Engineer: The target is the Mos1 transposase HTH domain-containing protein from Rhynchophorus ferrugineus.

Target sequence: MDKKEFRVLIKYCFLKGKNTVEAKTWLDAEFSDTAPRKSTIKDWYAKFRRDEMSTEDGERSGCPKEVAADDNI

Starting minibinder: MSSSDEERDERLMFNILAALLKKIRRAKKLGSARSRVATLREAFDRAFEYIRRNAPEEHREEYVRLLRFIFPDMLDIVKEN

Co-folded model of the target and the binder:
């Protein structure tokens, strides 16, 4: 598993609301001895918190448009 | 929500994320960034369909939103040389 691929999984855990212990537990269960260290997870959580607070517009180009239109009741 | 619902949801999201990462690895073999991005978009379209069919209605929009927030990070990976 590539380092950037684990970053994606850590971001998922952050957005889901997992604390770093829960994220480490989940990654260990799925990826065993290749999972990132807890300290790595903590570092990414701090970075993601900064990005969330900065309200980044990001790159929206290429994002799937059929994103469940929220008018779908 | 029961604990069995939570366990099912985690398994569903893991399966989606694992499939997307597998698609990223395959897309990196494509020569053009445009082709790699198109492949990633198609994979996300399939993931949204999977959520629509398999996720509980009350969590469906949450899971779609989570994937939308993750898309830029996966896009960053496929654009990398």
């Amino acid at each position: 598993m590539d380092k950037k691929e684990f970053r994606v999984l850590i971001k998922y855990c952050f957005l889901k609301g997992k604390n770093t212990v829960e994220a480490k537990t989940w990654l260990d269960a799925e990826f065993s001895d290749t999972a990132p260290r807890k300290s790595t997870i903590k570092d990414w959580y701090a970075k993601f918190r900064r990005d969330e607070m900065s309200t980044e517009d990001g790159e929206r180009s290429g994002c799937p448009k059929e994103v469940a239109a929220d008018d779908n009741i | 929500m029961s604990s069995s619902d939570e366990e099912r949801d985690e398994r569903l999201m893991f399966n989606i994320l694992a499939a997307l990462l597998k698609k990223i690895r395959r897309a990196k073999k494509l020569g053009s960034a445009r082709s790699r991005v198109a492949t990633l978009r198609e994979a996300f379209d399939r993931a949204f369909e999977y959520i629509r069919r398999n996720a509980p209605e009350e969590h469906r929009e949450e899971y779609v939103r989570l994937l939308r927030f993750i898309f830029p990070d996966m896009l960053d990976i496929v654009k990398e040389n």

Analyst: All structures and outcomes here are computed predictions, not measurements.

Engineer: The first step is E62D. The binder's Glu62, in helix 3, only grazes the target's Lys16. What does shortening it do?

Analyst: The modelled interface is essentially unchanged. The pose shifts and Asp62 has no lasting contact, but there was probably little to lose. The starting design remains the parent sequence.

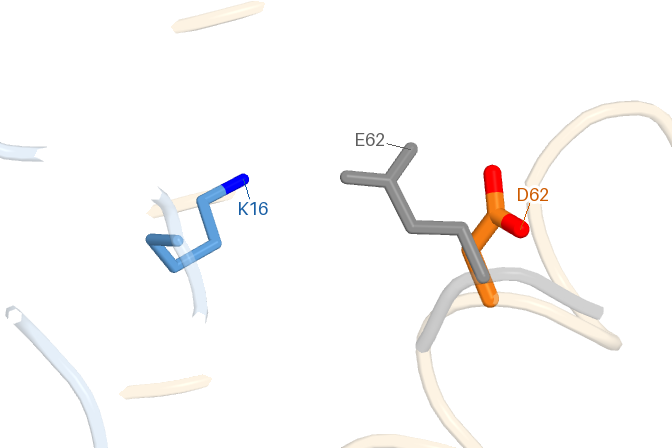
E62D near the target's Lys16, with the old side chain gray, the new one orange and target residues blue. These views use one predicted model apiece and draw its polar contacts as dashes; the text follows the consensus of the predictions, so the two can differ.

Engineer: What about L17W/F71W? The binder's Leu17, in helix 1, rests against the target's Leu9 and Tyr12, while Phe71, in helix 3, has no regular partner on the target.

Analyst: The modelled interface deteriorates, and the binder cannot be placed reliably. Tryptophan's bulk may crowd the interface or the binder's own core, though neither substitution can be singled out. Both are dropped.

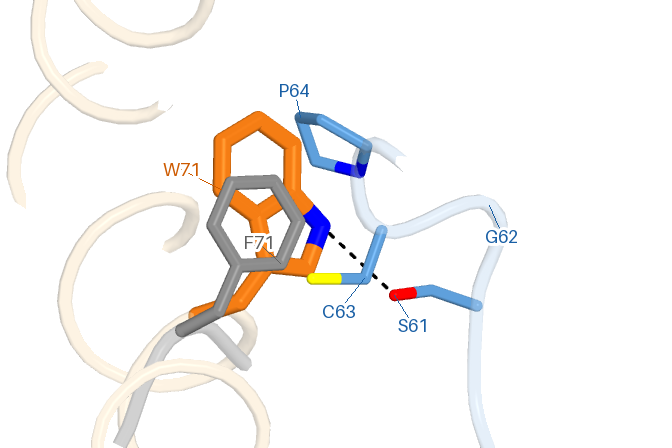
F71W beside target residues Ser61, Gly62, Cys63 and Pro64.

Engineer: E10Q removes a charge from helix 1, where the binder's Glu10 forms a salt bridge with the target's Lys18. How does it fare?

Analyst: The modelled interface holds level. Gln10 lies against that lysine and hydrogen-bonds to it, which plausibly compensates for the salt bridge. The parent sequence keeps glutamate.

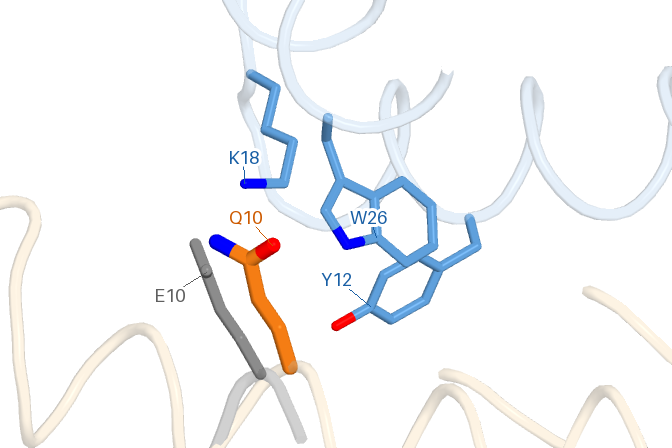
E10Q among the target's Tyr12, Lys18 and Trp26.

Engineer: F69Y adds a hydroxyl to the binder's Phe69, which leans on the target's Leu15 from helix 3. What follows?

Analyst: The modelled interface improves, making this the parent sequence. Tyr69 meets the target's Lys11 and hydrogen-bonds to it. The pose shifts, costing some helix 3 contacts, while the binder's Glu10 gains a backbone hydrogen bond with the target's Tyr12 and a salt bridge to its Lys16. The benefit may come from this repositioning as much as from the hydroxyl's own bond.

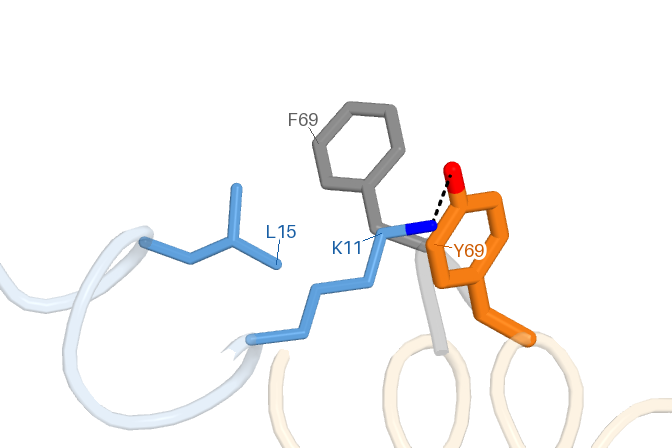
F69Y with the target's Lys11 and Leu15.

Engineer: R68D reverses the charge next door. The binder's Arg68 makes no consistent contact with the target. Does that matter?

Analyst: It leaves the modelled interface about where it was. Asp68 finds no partner either, which likely explains the indifference. Arginine stays.

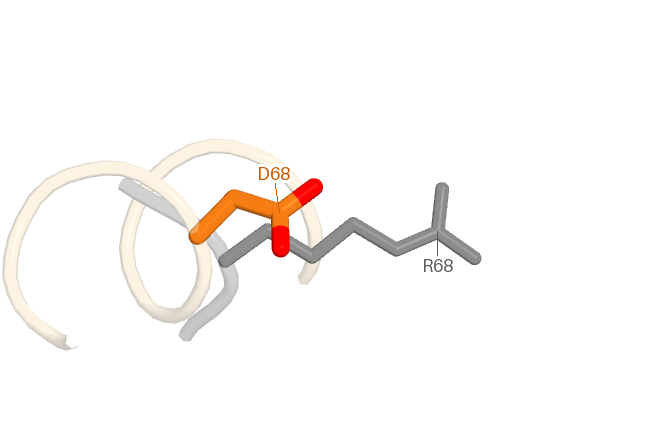
R68D, with no target residue close enough to draw.

Engineer: Next is L21N in helix 1. The binder's Leu21 nestles among the target's Glu5, Phe6, Leu9 and Phe31.

Analyst: Here the modelled interface deteriorates, so leucine is retained. Of those partners, Asn21 keeps only Glu5. The pose moves, and the binder's Glu10 loses its links to the target's Tyr12 and Lys16. A polar amide appears poorly suited to covering this largely hydrophobic patch.

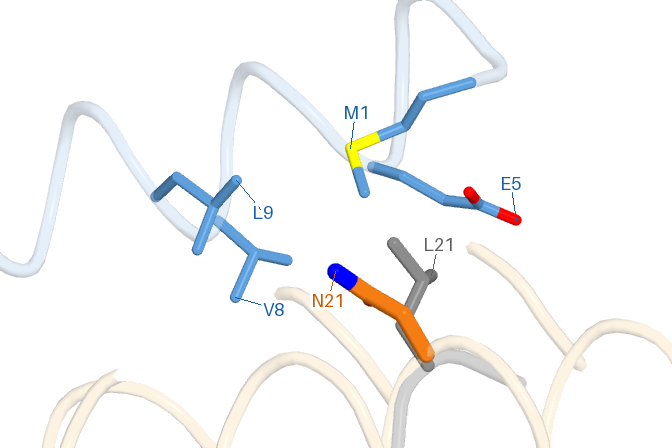
L21N with the target's Met1, Glu5, Val8 and Leu9, the old binder laid onto the new pose.

Engineer: And K28F/I77M? The binder's Lys28, in helix 1, brushes the target's Glu5, and Ile77, in helix 3, sits against the target's Lys4 and Glu5.

Analyst: With this pair the modelled interface deteriorates. Met77 keeps the same partners, and Phe28 has no stable contact. The pose shifts, again separating the binder's Glu10 from the target's Tyr12 and Lys16. That may outweigh the packing gained elsewhere, but the responsible substitution is unclear. Neither is kept.

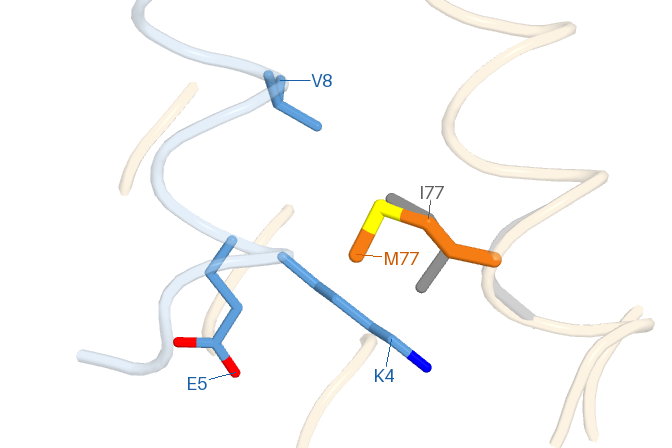
I77M with the target's Lys4, Glu5 and Val8, the old binder laid onto the new pose.

Engineer: I70L/D73E changes helix 3. The binder's Ile70 touches the target's Val8, and Asp73 lies against the target's Arg7 in a salt bridge. What happens?

Analyst: There is no real change in the modelled interface. Leu70 and Glu73 keep those partners, presumably because their chemistry is similar, although the binder's Glu10 loses its salt bridge to the target's Lys16. The parent sequence stands.

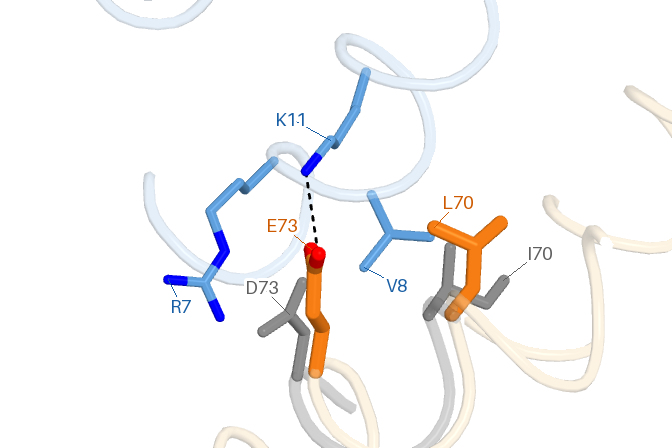
I70L/D73E with the target's Arg7, Val8 and Lys11.

Engineer: A18G removes just a methyl group from helix 1, where the binder's Ala18 meets the target's Glu30 and Phe31. What is the result?

Analyst: The modelled interface deteriorates, and alanine stays. Gly18 holds neither contact, and the pose shifts, breaking the ties from the binder's Glu10 to the target's Tyr12 and Lys16. The methyl probably fills a small gap, and glycine also tends to loosen helices.

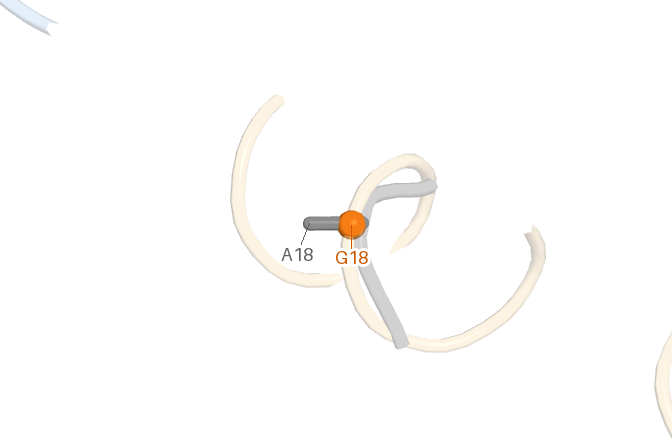
A18G, with the old binder laid onto the new pose and no target residue near enough to draw.

Engineer: Consider M13D/L21S, both in helix 1. The binder's Met13 lies on the target's Tyr12, and Leu21 covers the target's Glu5, Phe6, Leu9 and Phe31.

Analyst: The modelled interface deteriorates sharply, with no dependable placement of the binder. Short polar side chains probably strip away too much hydrophobic surface. That fits L21N, though the separate cost of M13D is unknown. Both are discarded.

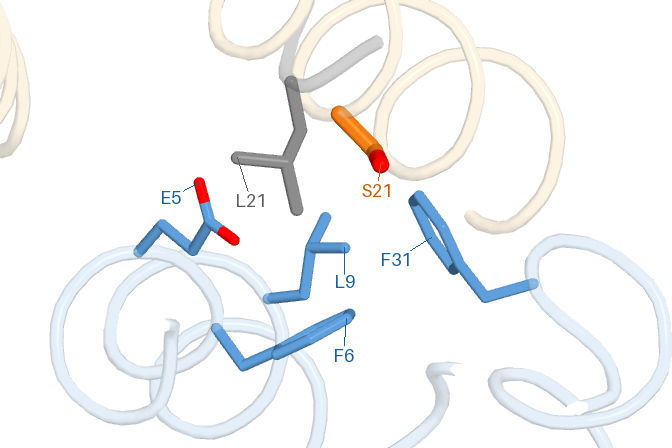
L21S with the target's Glu5, Phe6, Leu9 and Phe31, the variant laid onto the earlier design's pose.

Engineer: L21I/M74L alters the binder's Leu21 on that same patch, along with Met74, which touches the target's Val8 from helix 3. How does it compare?

Analyst: The modelled interface comes out about even. Ile21 loses the target's Phe6 but keeps the rest, and Leu74 still reaches the target's Val8. Preserving hydrophobic character seems sufficient in this setting. The parent sequence is unchanged.

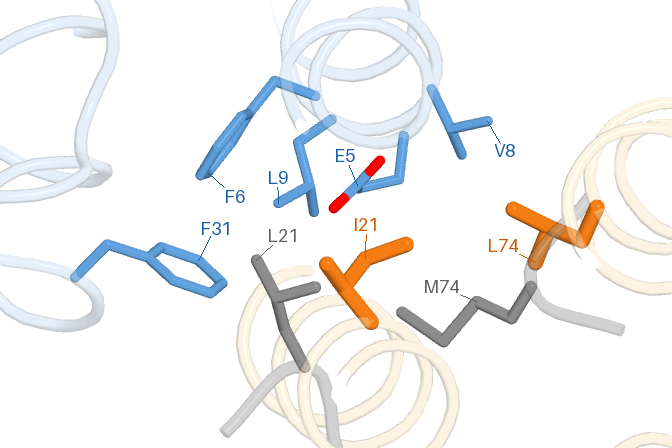
L21I/M74L with the target's Glu5, Phe6, Val8, Leu9 and Phe31.

Engineer: Now E10D/I70F. The binder's Glu10 has salt bridges to the target's Lys16 and Lys18, plus the backbone hydrogen bond with its Tyr12. The binder's Ile70 touches the target's Val8.

Analyst: The modelled interface improves greatly, and this becomes the parent sequence. Asp10 gives up the target's Lys16, keeps the bonds with Tyr12 and Lys18, and settles against Lys18 and Trp26. Phe70 spreads across the target's Val8, Lys11 and Tyr12. A shorter acid may fit more snugly while the ring covers more surface, but the credit belongs to the pair.

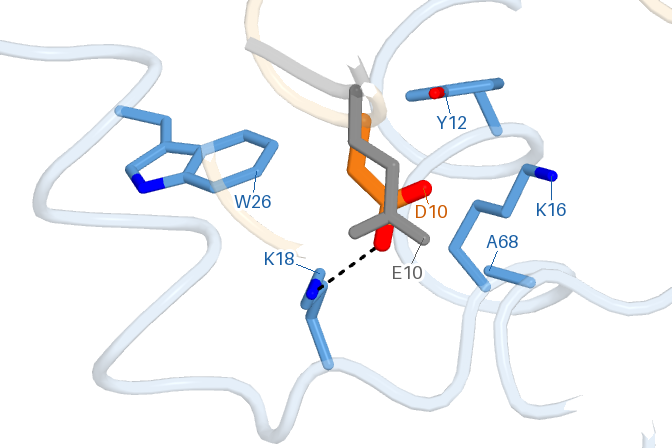
E10D with the target's Tyr12, Lys16, Lys18 and Trp26, the old binder laid onto the new pose.

Engineer: What does D10A do? The binder's Asp10 has those contacts with the target's Tyr12, Lys18 and Trp26.

Analyst: It makes the modelled interface deteriorate. Ala10 keeps the backbone bond and touches the target's Lys16 and Trp26, but loses Lys18. The binder's Leu21 also slips off the target's Phe6 and Phe31. A side chain able to bond with that lysine seems important, and aspartate stays.

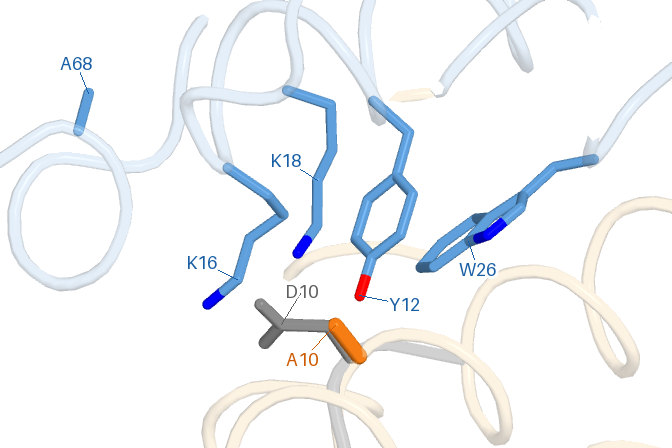
D10A among the target's Tyr12, Lys16, Lys18 and Trp26.

Engineer: And A18P? The binder's Ala18 now sits against the target's Leu9, Glu30 and Phe31.

Analyst: The modelled interface deteriorates severely, so alanine remains. Pro18 keeps the target's Leu9 and Phe31, but the pose shifts and the binder's Leu21 loses the target's Phe6 and Phe31. Proline lacks the backbone hydrogen a helix needs and likely distorts helix 1.

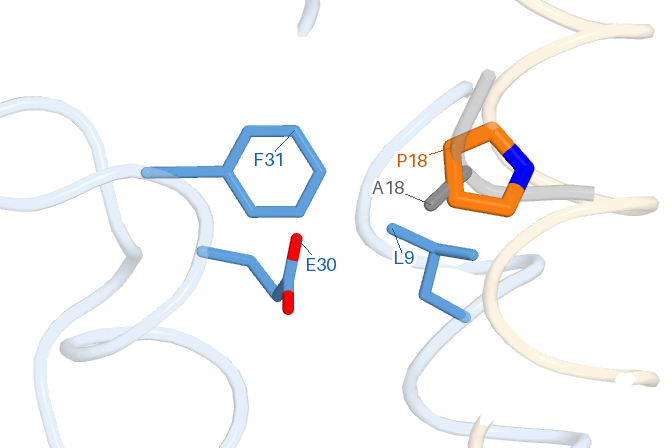
A18P against the target's Leu9, Glu30 and Phe31.

Engineer: D10A/L21I combines earlier substitutions. The binder's Asp10 engages the target's Tyr12, Lys18 and Trp26, while Leu21 contacts the target's Glu5, Phe6, Leu9 and Phe31.

Analyst: Together they make the modelled interface deteriorate steeply, further than D10A alone. Ala10 loses the target's Lys18 and Trp26, and Ile21 misses its Phe6. Isoleucine, tolerated earlier alongside M74L, seems costly here, perhaps because helix 1 is already less well anchored. Neither carries forward.

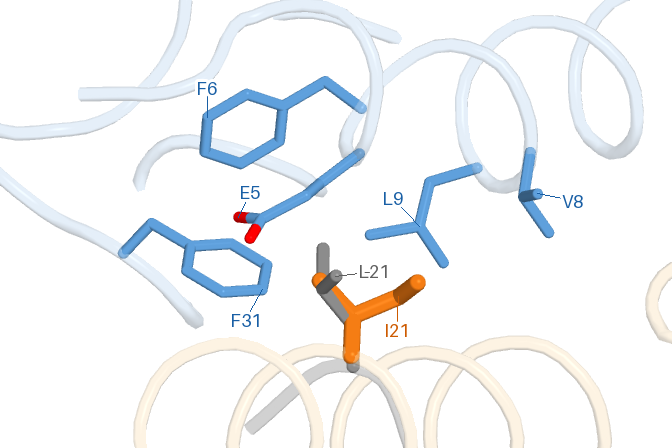
L21I with the target's Glu5, Phe6, Val8, Leu9 and Phe31.

Engineer: D10K reverses the charge of the binder's Asp10, the salt-bridge partner of the target's Lys18. What comes of it?

Analyst: The modelled interface deteriorates. Lys10 keeps the backbone bond and touches the target's Lys16, but leaves Lys18 and Trp26. The binder's Glu7 picks up the salt bridge, apparently without making up the loss. A positive charge is probably unwelcome beside the target's lysines, and Asp10 is kept.

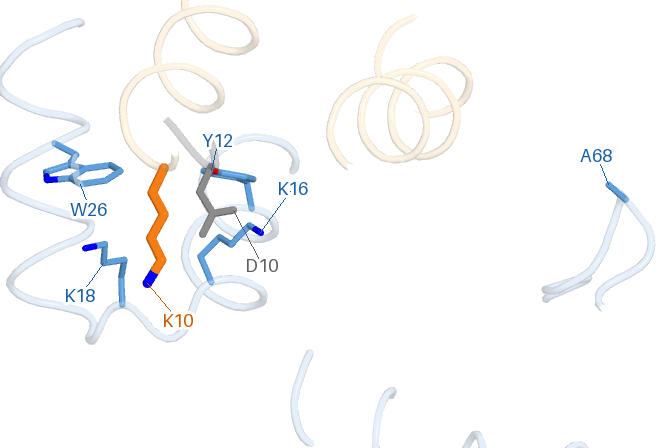
D10K near the target's Tyr12, Lys16, Lys18 and Trp26.

Engineer: How about M13L/R65D? The binder's Met13 rests on the target's Tyr12, and Arg65, in helix 3, skims the target's Pro64 and Glu66.

Analyst: Again the modelled interface deteriorates, and both are set aside. Leu13 still meets the target's Tyr12, and Asp65 touches its Val67. These contacts do not explain the decline.

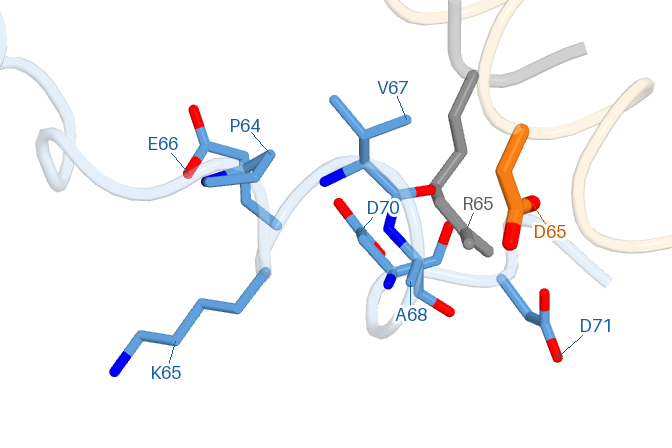
R65D beside the target's Pro64, Lys65, Glu66 and Val67.

Engineer: Then R25Q/Y69F. The binder's Arg25, in helix 1, forms a salt bridge with the target's Glu5, touches its Phe31 and hydrogen-bonds to its Thr34. The binder's Tyr69 hydrogen-bonds to the target's Lys11 and lies against Leu15, Cys63 and Pro64.

Analyst: The modelled interface stays much the same. Gln25 hydrogen-bonds to the target's Glu5, and Phe69 contacts its Lys11, Leu15 and Val67. The hydroxyl may matter less in this background, unless the substitutions offset each other. The parent sequence stands.

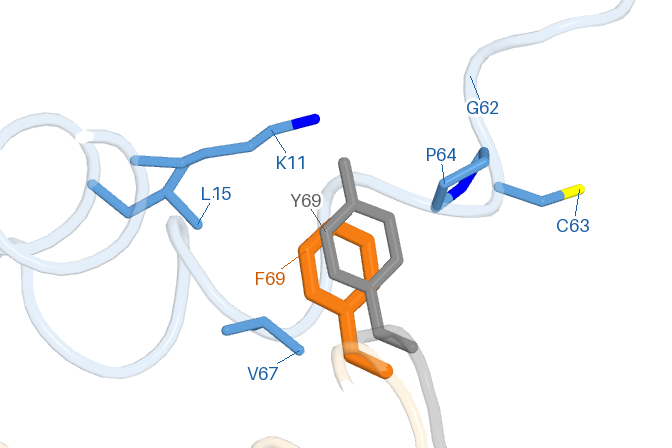
Y69F with the target's Lys11, Leu15, Cys63, Pro64 and Val67.

Engineer: Which design is best overall?

Analyst: The one carrying E10D/F69Y/I70F. Its modelled interface is confidently predicted and greatly improves on the start.

Final sequence: MSSSDEERDDRLMFNILAALLKKIRRAKKLGSARSRVATLREAFDRAFEYIRRNAPEEHREEYVRLLRYFFPDMLDIVKEN

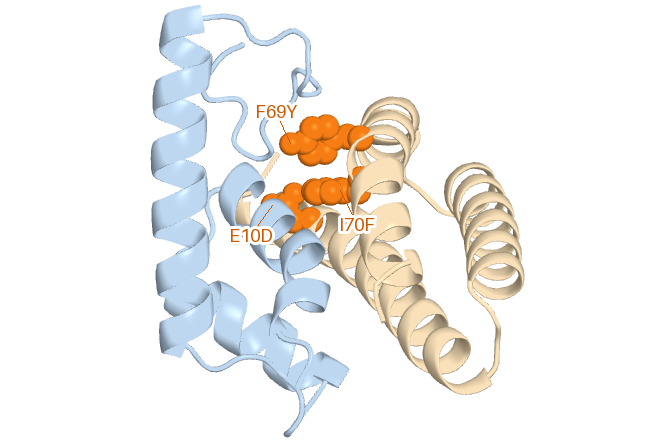
The final complex, with the target pale blue, the binder pale orange and side chains that differ from the start as orange spheres.

Engineer: What does this target want from a binder?

Analyst: The predictions favor a hydrophobic face on an intact helix 1. The binder's Met13, Phe14 and Leu17 meet the target's Tyr12, with Phe14 also reaching Leu9, Cys13, Trp26 and Leu27, though none of those binder positions is varied alone. The clearest preferences are for alanine at binder position 18 and leucine at 21, against the target's Leu9 and Phe31.

At binder position 10, they favor a partner for the target's Lys18. Aspartate appears in the best design, while glutamate and glutamine are comparable in the starting one. On helix 3, they favor aromatic rings at 69 and 70 over the target's Val8, Lys11, Tyr12 and Leu15, although Phe70's benefit is seen only together with Asp10. Binder positions 62 and 68 tolerate the substitutions tried.

The predictions argue against alanine or lysine at binder position 10, glycine or proline at 18, small polar residues at 21, and paired tryptophans at 17 and 71.